# Shaping a minibinder for a LexA repressor DNA-binding domain-containing protein

An arginine on one of the target's helices has unusually mixed company: acidic, basic and hydrophobic binder side chains all gather around it. Beside it lies a nonpolar patch of phenylalanines and leucines. The target is a LexA repressor DNA-binding domain-containing protein from a Deltaproteobacteria bacterium, and the binder is a helical miniprotein of 72 residues.

Target sequence: MKGSESTELKVLPPLTKRQAECLTYLFDYFSERRYYPTQREITRQMNLKTNSAATFLEPLYRKGYLKKEPGRSRNINLTTSALEKLRLMGKIKKG

Starting binder: SLDELYKIFSKMSKEELEKLKEMLSKYYKRVKEAAKNGDPIARRNLDIVSSTYGQIMTLIMILIMAKEAAQQ

This is the structural model for those sequences.
């Protein structure tokens, strides 16, 4: 497992439907703005009652779809493996 | 900034962006390998490169995917 950093593509565990919706939202948001949404914005987008954005973010981090930005601002970042999976899944075809 | 890089990358063709993506990926792998082998310059460069590599690759991939969509 040497060199299993973000530059090598990894087979990622599958996401639930709602987790995939959250991932797609993060991608679309960053595509438009070049920064990631706040937890409040994620909570609203996912139609959650309270500050429960972590419900979706934590599995995305654990499953390797997101990583923490090493800097101090905007500590969300899509991984290369997540981006390649989105490309292969044909996200652009629906959009 | 990422906005500045986005503007620069958006002027590149899909083919140019694919080549850039491959070139950056190969460079990053070489830096990782050299750092693993104990090269102190590579270790320092890896720190710097790692902190921005994910964001830059994200921008490149976004633009590639957008250009692919425009071809349909």
């Amino acid at each position: 497992m040497k060199g299993s950093e973000s530059t090598e593509l990894k087979v990622l565990p599958p996401l639930t439907k709602r987790q995939a919706e959250c991932l797609t939202y993060l991608f679309d948001y960053f595509s438009e703005r070049r920064y990631y949404p706040t937890q409040r914005e994620i909570t609203r987008q996912m139609n959650l009652k309270t500050n429960s954005a972590a419900t979706f973010l934590e599995p995305l981090y654990r499953k390797g779809y997101l990583k923490k930005e090493p800097g101090r601002s905007r500590n969300i970042n899509l991984t290369t493996s997540a981006l390649e999976k989105l490309r292969l899944m044909g996200k652009i075809k629906k959009g | 900034s990422l906005d500045e890089l986005y503007k620069i990358f958006s002027k590149m063709s899909k083919e140019e962006l694919e080549k850039l993506k491959e070139m950056l990926s190969k460079y990053y792998k070489r830096v990782k390998e050299a750092a693993k082998n104990g090269d102190p310059i590579a270790r320092r460069n890896l720190d710097i490169v790692s902190s921005t590599y994910g964001q830059i690759m994200t921008l490149i991939m976004i633009l590639i995917m957008a250009k692919e969509a425009a071809q349909q």

All structures and outcomes here come from computation, not from experiment.

At the start, the binder's third helix lays Thr58, Met61, Ile62 and Met65 across the target's Phe27, Phe30, Leu83 and Leu86. Binder Glu18 and Glu68 form salt bridges with that arginine, Arg87, while Asp3 on the first helix pairs with the target's Arg34. Each design is built on the best one so far, the incumbent, and compared with it.

## Thr58→Leu

Thr58→Leu ranks worse than the starting design. This third-helix threonine rests against the target's Phe30 and Leu83, and with leucine the binder has no reliable placement. Although the neighbors are hydrophobic, the space may be too tight for a larger side chain.

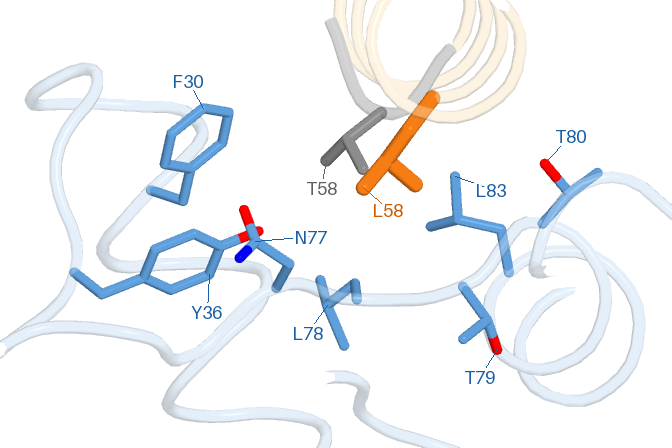
Thr58→Leu near target Phe30 and Leu83, with the old side chain in gray, the new one in orange and target residues in blue. Only one of the repeated predictions is pictured each time, with dashes for its possible hydrogen bonds; the description keeps to bonds found in a majority of the models.

## Leu2→Trp + Glu18→Phe + Gln55→Glu

Together, these mutations bring a predicted loss. Originally, Leu2 touches target Phe30, Glu18 pairs with Arg87, and Gln55 hydrogen-bonds to Glu69; the new arrangement is uncertain. Removing a salt bridge or placing an acid beside Glu69 could each hurt, but their effects cannot be separated.

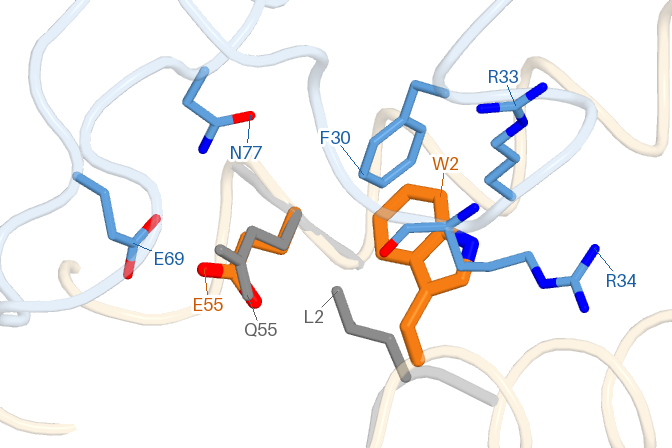
Leu2→Trp and Gln55→Glu, overlaid on the earlier pose near target Phe30, Arg34 and Glu69.

## Asp3→Ile

Asp3→Ile is predicted to be deleterious. Isoleucine cannot replace the aspartate's salt bridge to target Arg34, and no dependable pose emerges. That charge pair may help position the first helix.

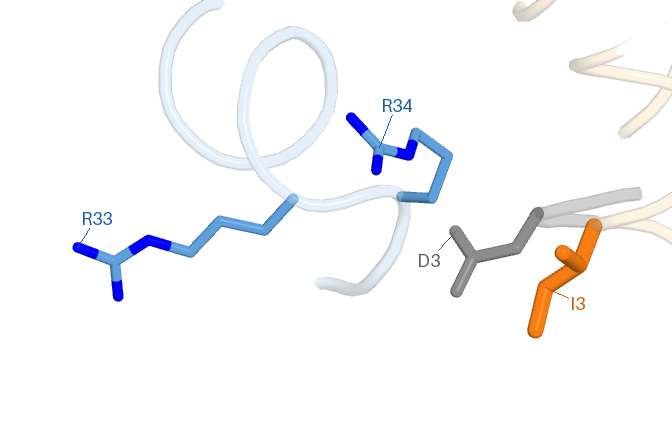
Asp3→Ile on the earlier pose, beside target Arg33 and Arg34.

## Tyr6→Leu + Tyr28→Ser + Gln55→Tyr

This design ranks worse, so the starting sequence remains the incumbent. The original residues meet the target's Arg34, Thr7 and Glu69, respectively, while their replacements cannot be placed with confidence. With all three helices altered, no single mutation can take the blame.

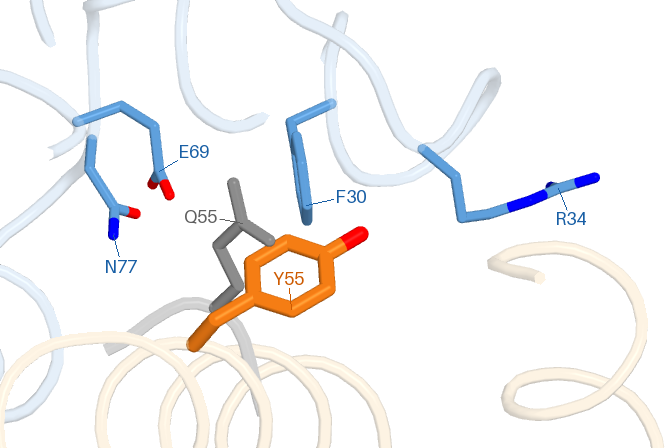
Gln55→Tyr on the earlier pose, among target Phe30, Arg34, Glu69 and Asn77.

## Met61→Phe

Met61→Phe delivers a large predicted gain and is carried forward. The ring keeps methionine's contacts with target Leu83, Glu84 and Arg87 and also reaches Thr80. Elsewhere, binder Ile64 settles against Arg87, and Tyr28 leaves the target's Thr7. A broad, rigid ring plausibly covers this helical surface better than a flexible chain does.

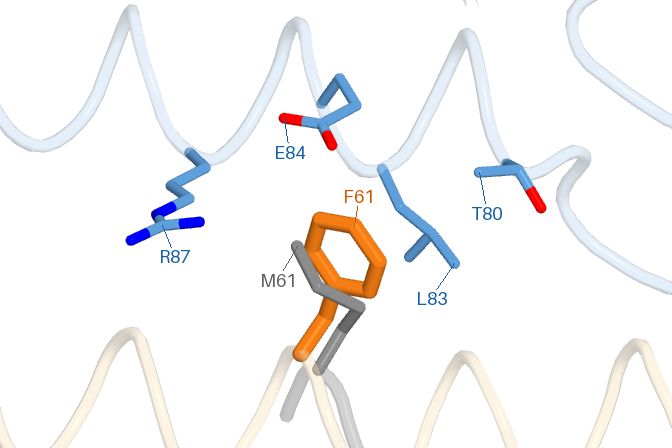
Met61→Phe with target Thr80, Leu83, Glu84 and Arg87.

## Tyr6→Gln

With Tyr6→Gln, the design ranks far worse. The incumbent's tyrosine only grazes target Arg34, yet the variant has no convincing docked arrangement. So light a contact does not explain the loss; the ring may support the binder's own fold.

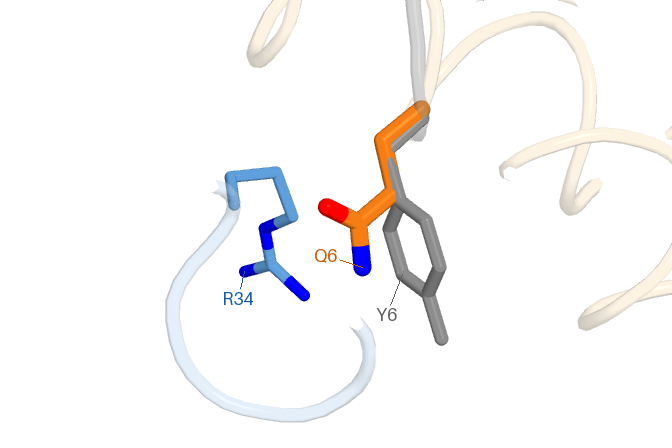
Tyr6→Gln, superimposed on the earlier pose next to target Arg34.

## Glu22→Asn + Lys29→Arg + Gln55→Asn

This combination is predicted to be beneficial and becomes the incumbent. On the second helix, position 22 makes no lasting target contact before or after, while Arg29 leans on target Thr7, which lysine only brushes. On the third, Asn55 sits against target Phe30, where glutamine skims Phe30 and Asn77. Closer packing may help, though none of the mutations is tested alone.

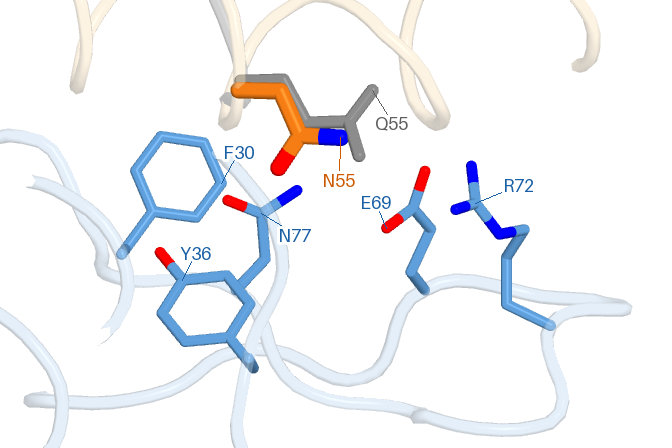
Gln55→Asn among target Phe30, Tyr36, Glu69 and Asn77.

## Phe61→Leu

A predicted loss follows from Phe61→Leu. Leucine still meets target Thr80 and Leu83 but no longer Glu84 or Arg87. The binder shifts, gaining contacts with the target's Glu69 and Pro70 while its Leu2 leaves Phe30 and its Glu18 loses the bridge to Arg87. Position 61 appears to need reach as well as hydrophobicity.

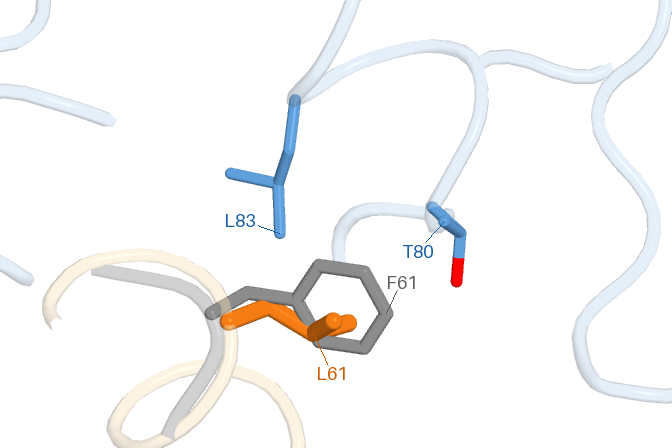
Phe61→Leu near target Thr80 and Leu83, with the old binder laid onto the new pose.

## Met65→Leu

Met65→Leu ranks far worse. Both side chains touch target Phe27 and Arg87 from the third helix, but only methionine reaches Leu86. Contact with target Glu69 also passes from binder Ser51 to Ser50. The longer, unbranched methionine probably fits a recess that leucine cannot fill.

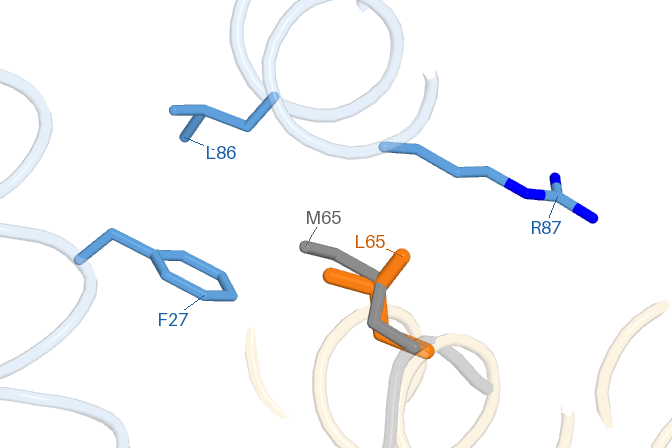
Met65→Leu with target Phe27, Leu86 and Arg87.

## Asp3→Tyr

Asp3→Tyr is predicted to be strongly deleterious. The charge that pairs with target Arg34 is gone, and the pose becomes uncertain. Since neither isoleucine nor tyrosine substitutes for aspartate, a small acidic residue seems to suit this spot.

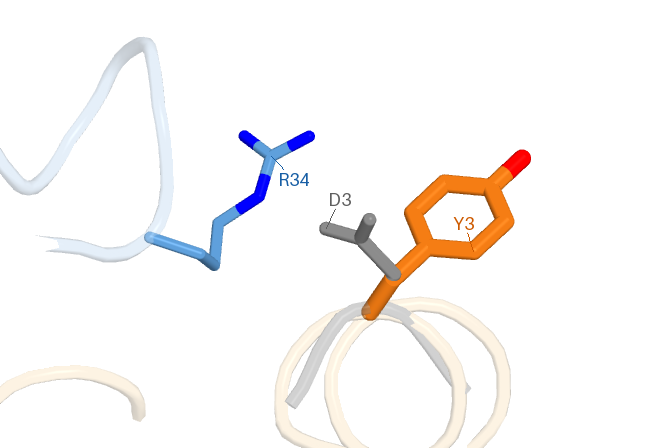
Asp3→Tyr on the earlier pose, beside target Arg34.

## Met57→Glu

Met57→Glu is predicted to be neutral, and the incumbent stays. This third-helix methionine lies at the edge of contact with target Thr80 and Leu83, whereas glutamate presses against both and hydrogen-bonds to Thr80. Losses elsewhere may offset this: binder Lys21, Ser51 and Leu59 part from Glu84, Glu69 and Phe30, respectively.

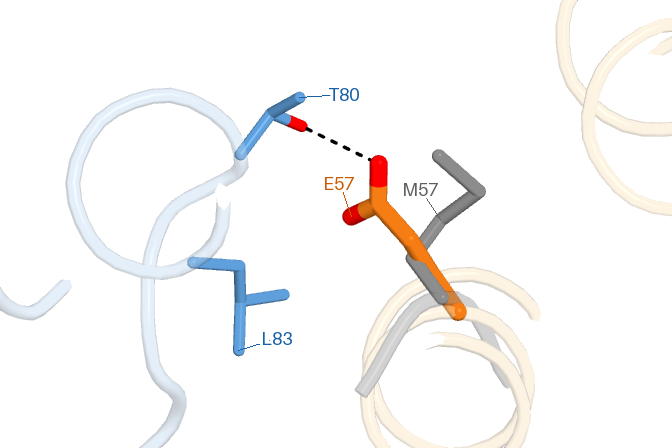
Met57→Glu beside target Thr80 and Leu83.

## Tyr6→Lys

Tyr6→Lys causes a large predicted loss. A faint contact with target Arg34 gives way to a complex that cannot be modelled reliably. Repulsion from the arginine is possible, but uncharged glutamine also fares badly here, so losing the tyrosine is the simpler explanation.

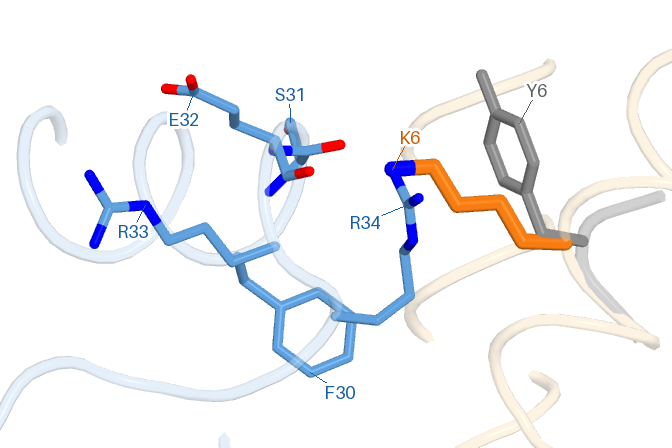
Tyr6→Lys on the earlier pose, alongside target Phe30 through Arg34.

## Lys14→Trp + Glu18→Trp + Met57→Tyr

This set of aromatic mutations ranks far worse. Trp14 removes a positive charge near target Arg87 but finds no stable contact, Trp18 trades the Arg87 salt bridge for packing, and Tyr57 rests more fully on target Thr80 and Leu83. Binder Lys21 also loses its bridge to Glu84. The extra bulk may be poor compensation for those charge pairs.

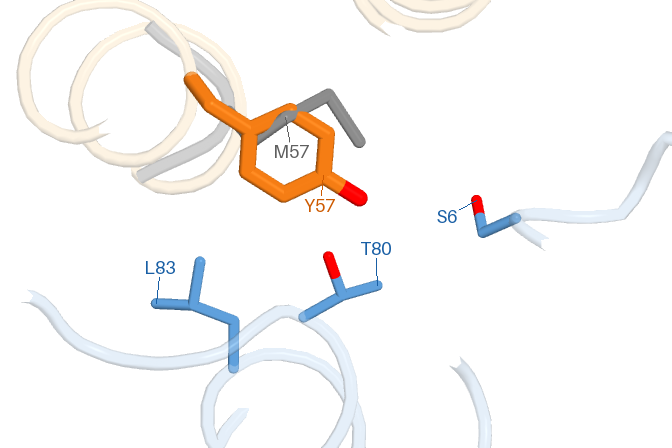
Met57→Tyr with target Ser6, Thr80 and Leu83.

## Leu2→Arg + Tyr28→His + Leu59→His

The result of these mutations is a large predicted loss. In the incumbent, both leucines lie against target Phe30 and Arg34, and Tyr28 hydrogen-bonds to target Lys67. The variant's placement is unresolved. More polar residues around Phe30, including a positive charge near Arg34, are plausible causes, though none is isolated.

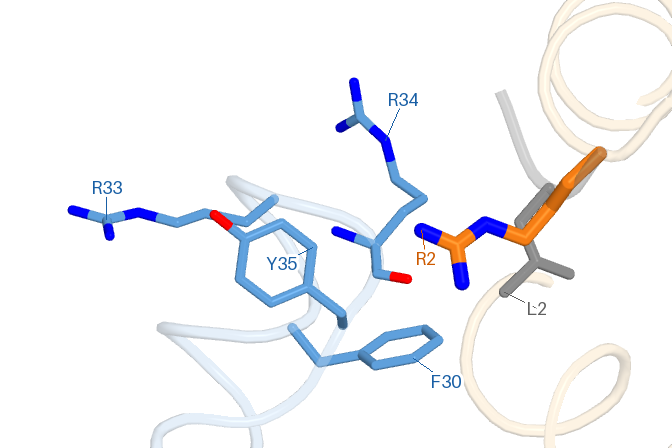
Leu2→Arg, overlaid on the earlier pose near target Phe30, Arg33 and Arg34.

## Lys21→Gln + Tyr28→Asp + Ile64→Tyr

This design is predicted to be strongly deleterious. Lys21's salt bridge to target Glu84, Tyr28's hydrogen bond to Lys67 and Ile64's light touch on Arg87 all vanish, and no replacement holds a contact. The binder also moves, separating its Glu18 from Arg87. The lost polar pairings may matter collectively.

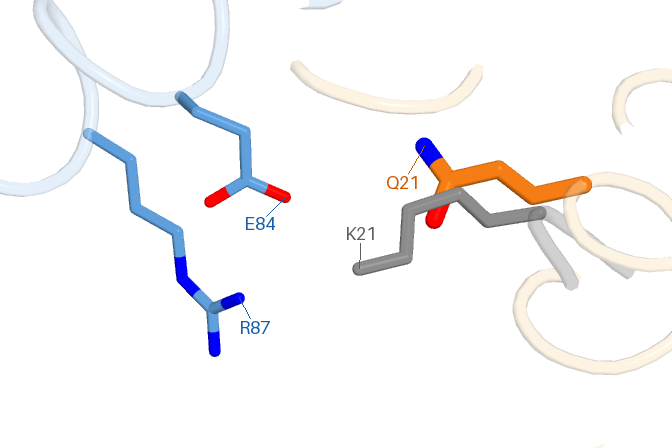
Lys21→Gln near target Glu84 and Arg87.

## Lys32→Glu

Lys32→Glu ranks better and is kept. This second-helix lysine pairs with target Glu5 in the starting design, but it has no persistent target contact in the incumbent, and neither does the glutamate. Binder Ser50 gains a hydrogen bond to target Glu69. The effect may be indirect, as local contacts do not explain it.

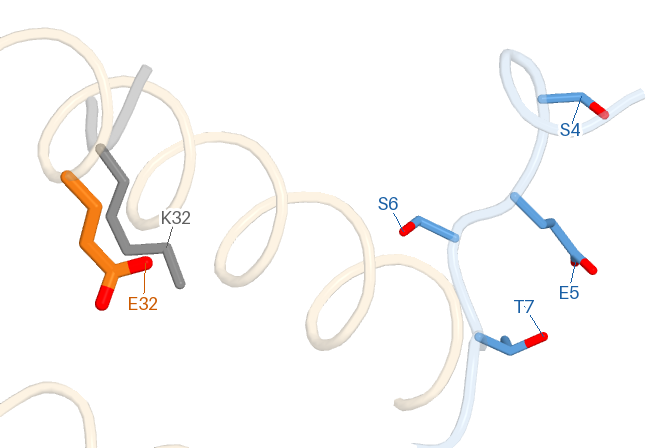
Lys32→Glu with target Ser4, Glu5, Ser6 and Thr7.

## The resulting binder

The best design overall carries Glu22→Asn + Lys29→Arg + Lys32→Glu + Gln55→Asn + Met61→Phe. It ranks far better than the start, and its interface is predicted with moderate confidence.

Final sequence: SLDELYKIFSKMSKEELEKLKNMLSKYYRRVEEAAKNGDPIARRNLDIVSSTYGNIMTLIFILIMAKEAAQQ

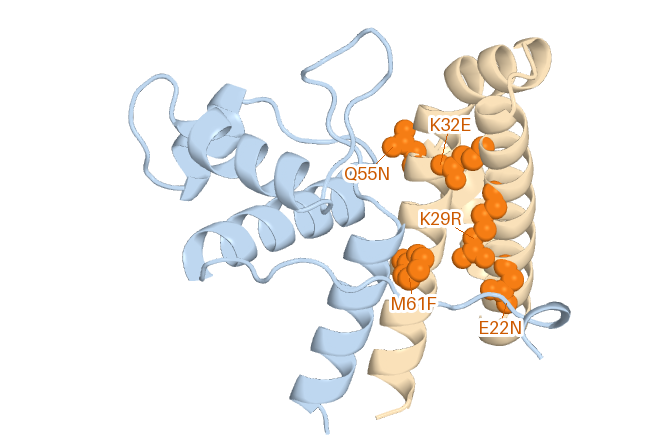
The whole final complex, with the target in pale blue, the binder in pale orange and side chains that differ from the start as orange spheres.

## What this target wants

The predictions favor a closely fitted, largely nonpolar face on the binder's third helix. That means an aromatic ring at 61 spanning target Thr80 to Arg87, a long, flexible methionine at 65 reaching Leu86, and a compact threonine at 58. Leucine ranks lower at each. Binder Leu2, Asn55, Leu59 and Ile62 complete the cover around target Phe30, although their individual contributions are untested.

Around this core, the models favor keeping Asp3 and Tyr6 beside target Arg34. The best design also pairs its Glu18 and Glu68 with Arg87, Glu68 with Lys91, and Lys21 with Glu84, though support for these bridges is less direct. The predictions argue against trading such charges for bulky hydrophobic groups, and against assuming that a residue with little target contact, such as Tyr6, is free to change.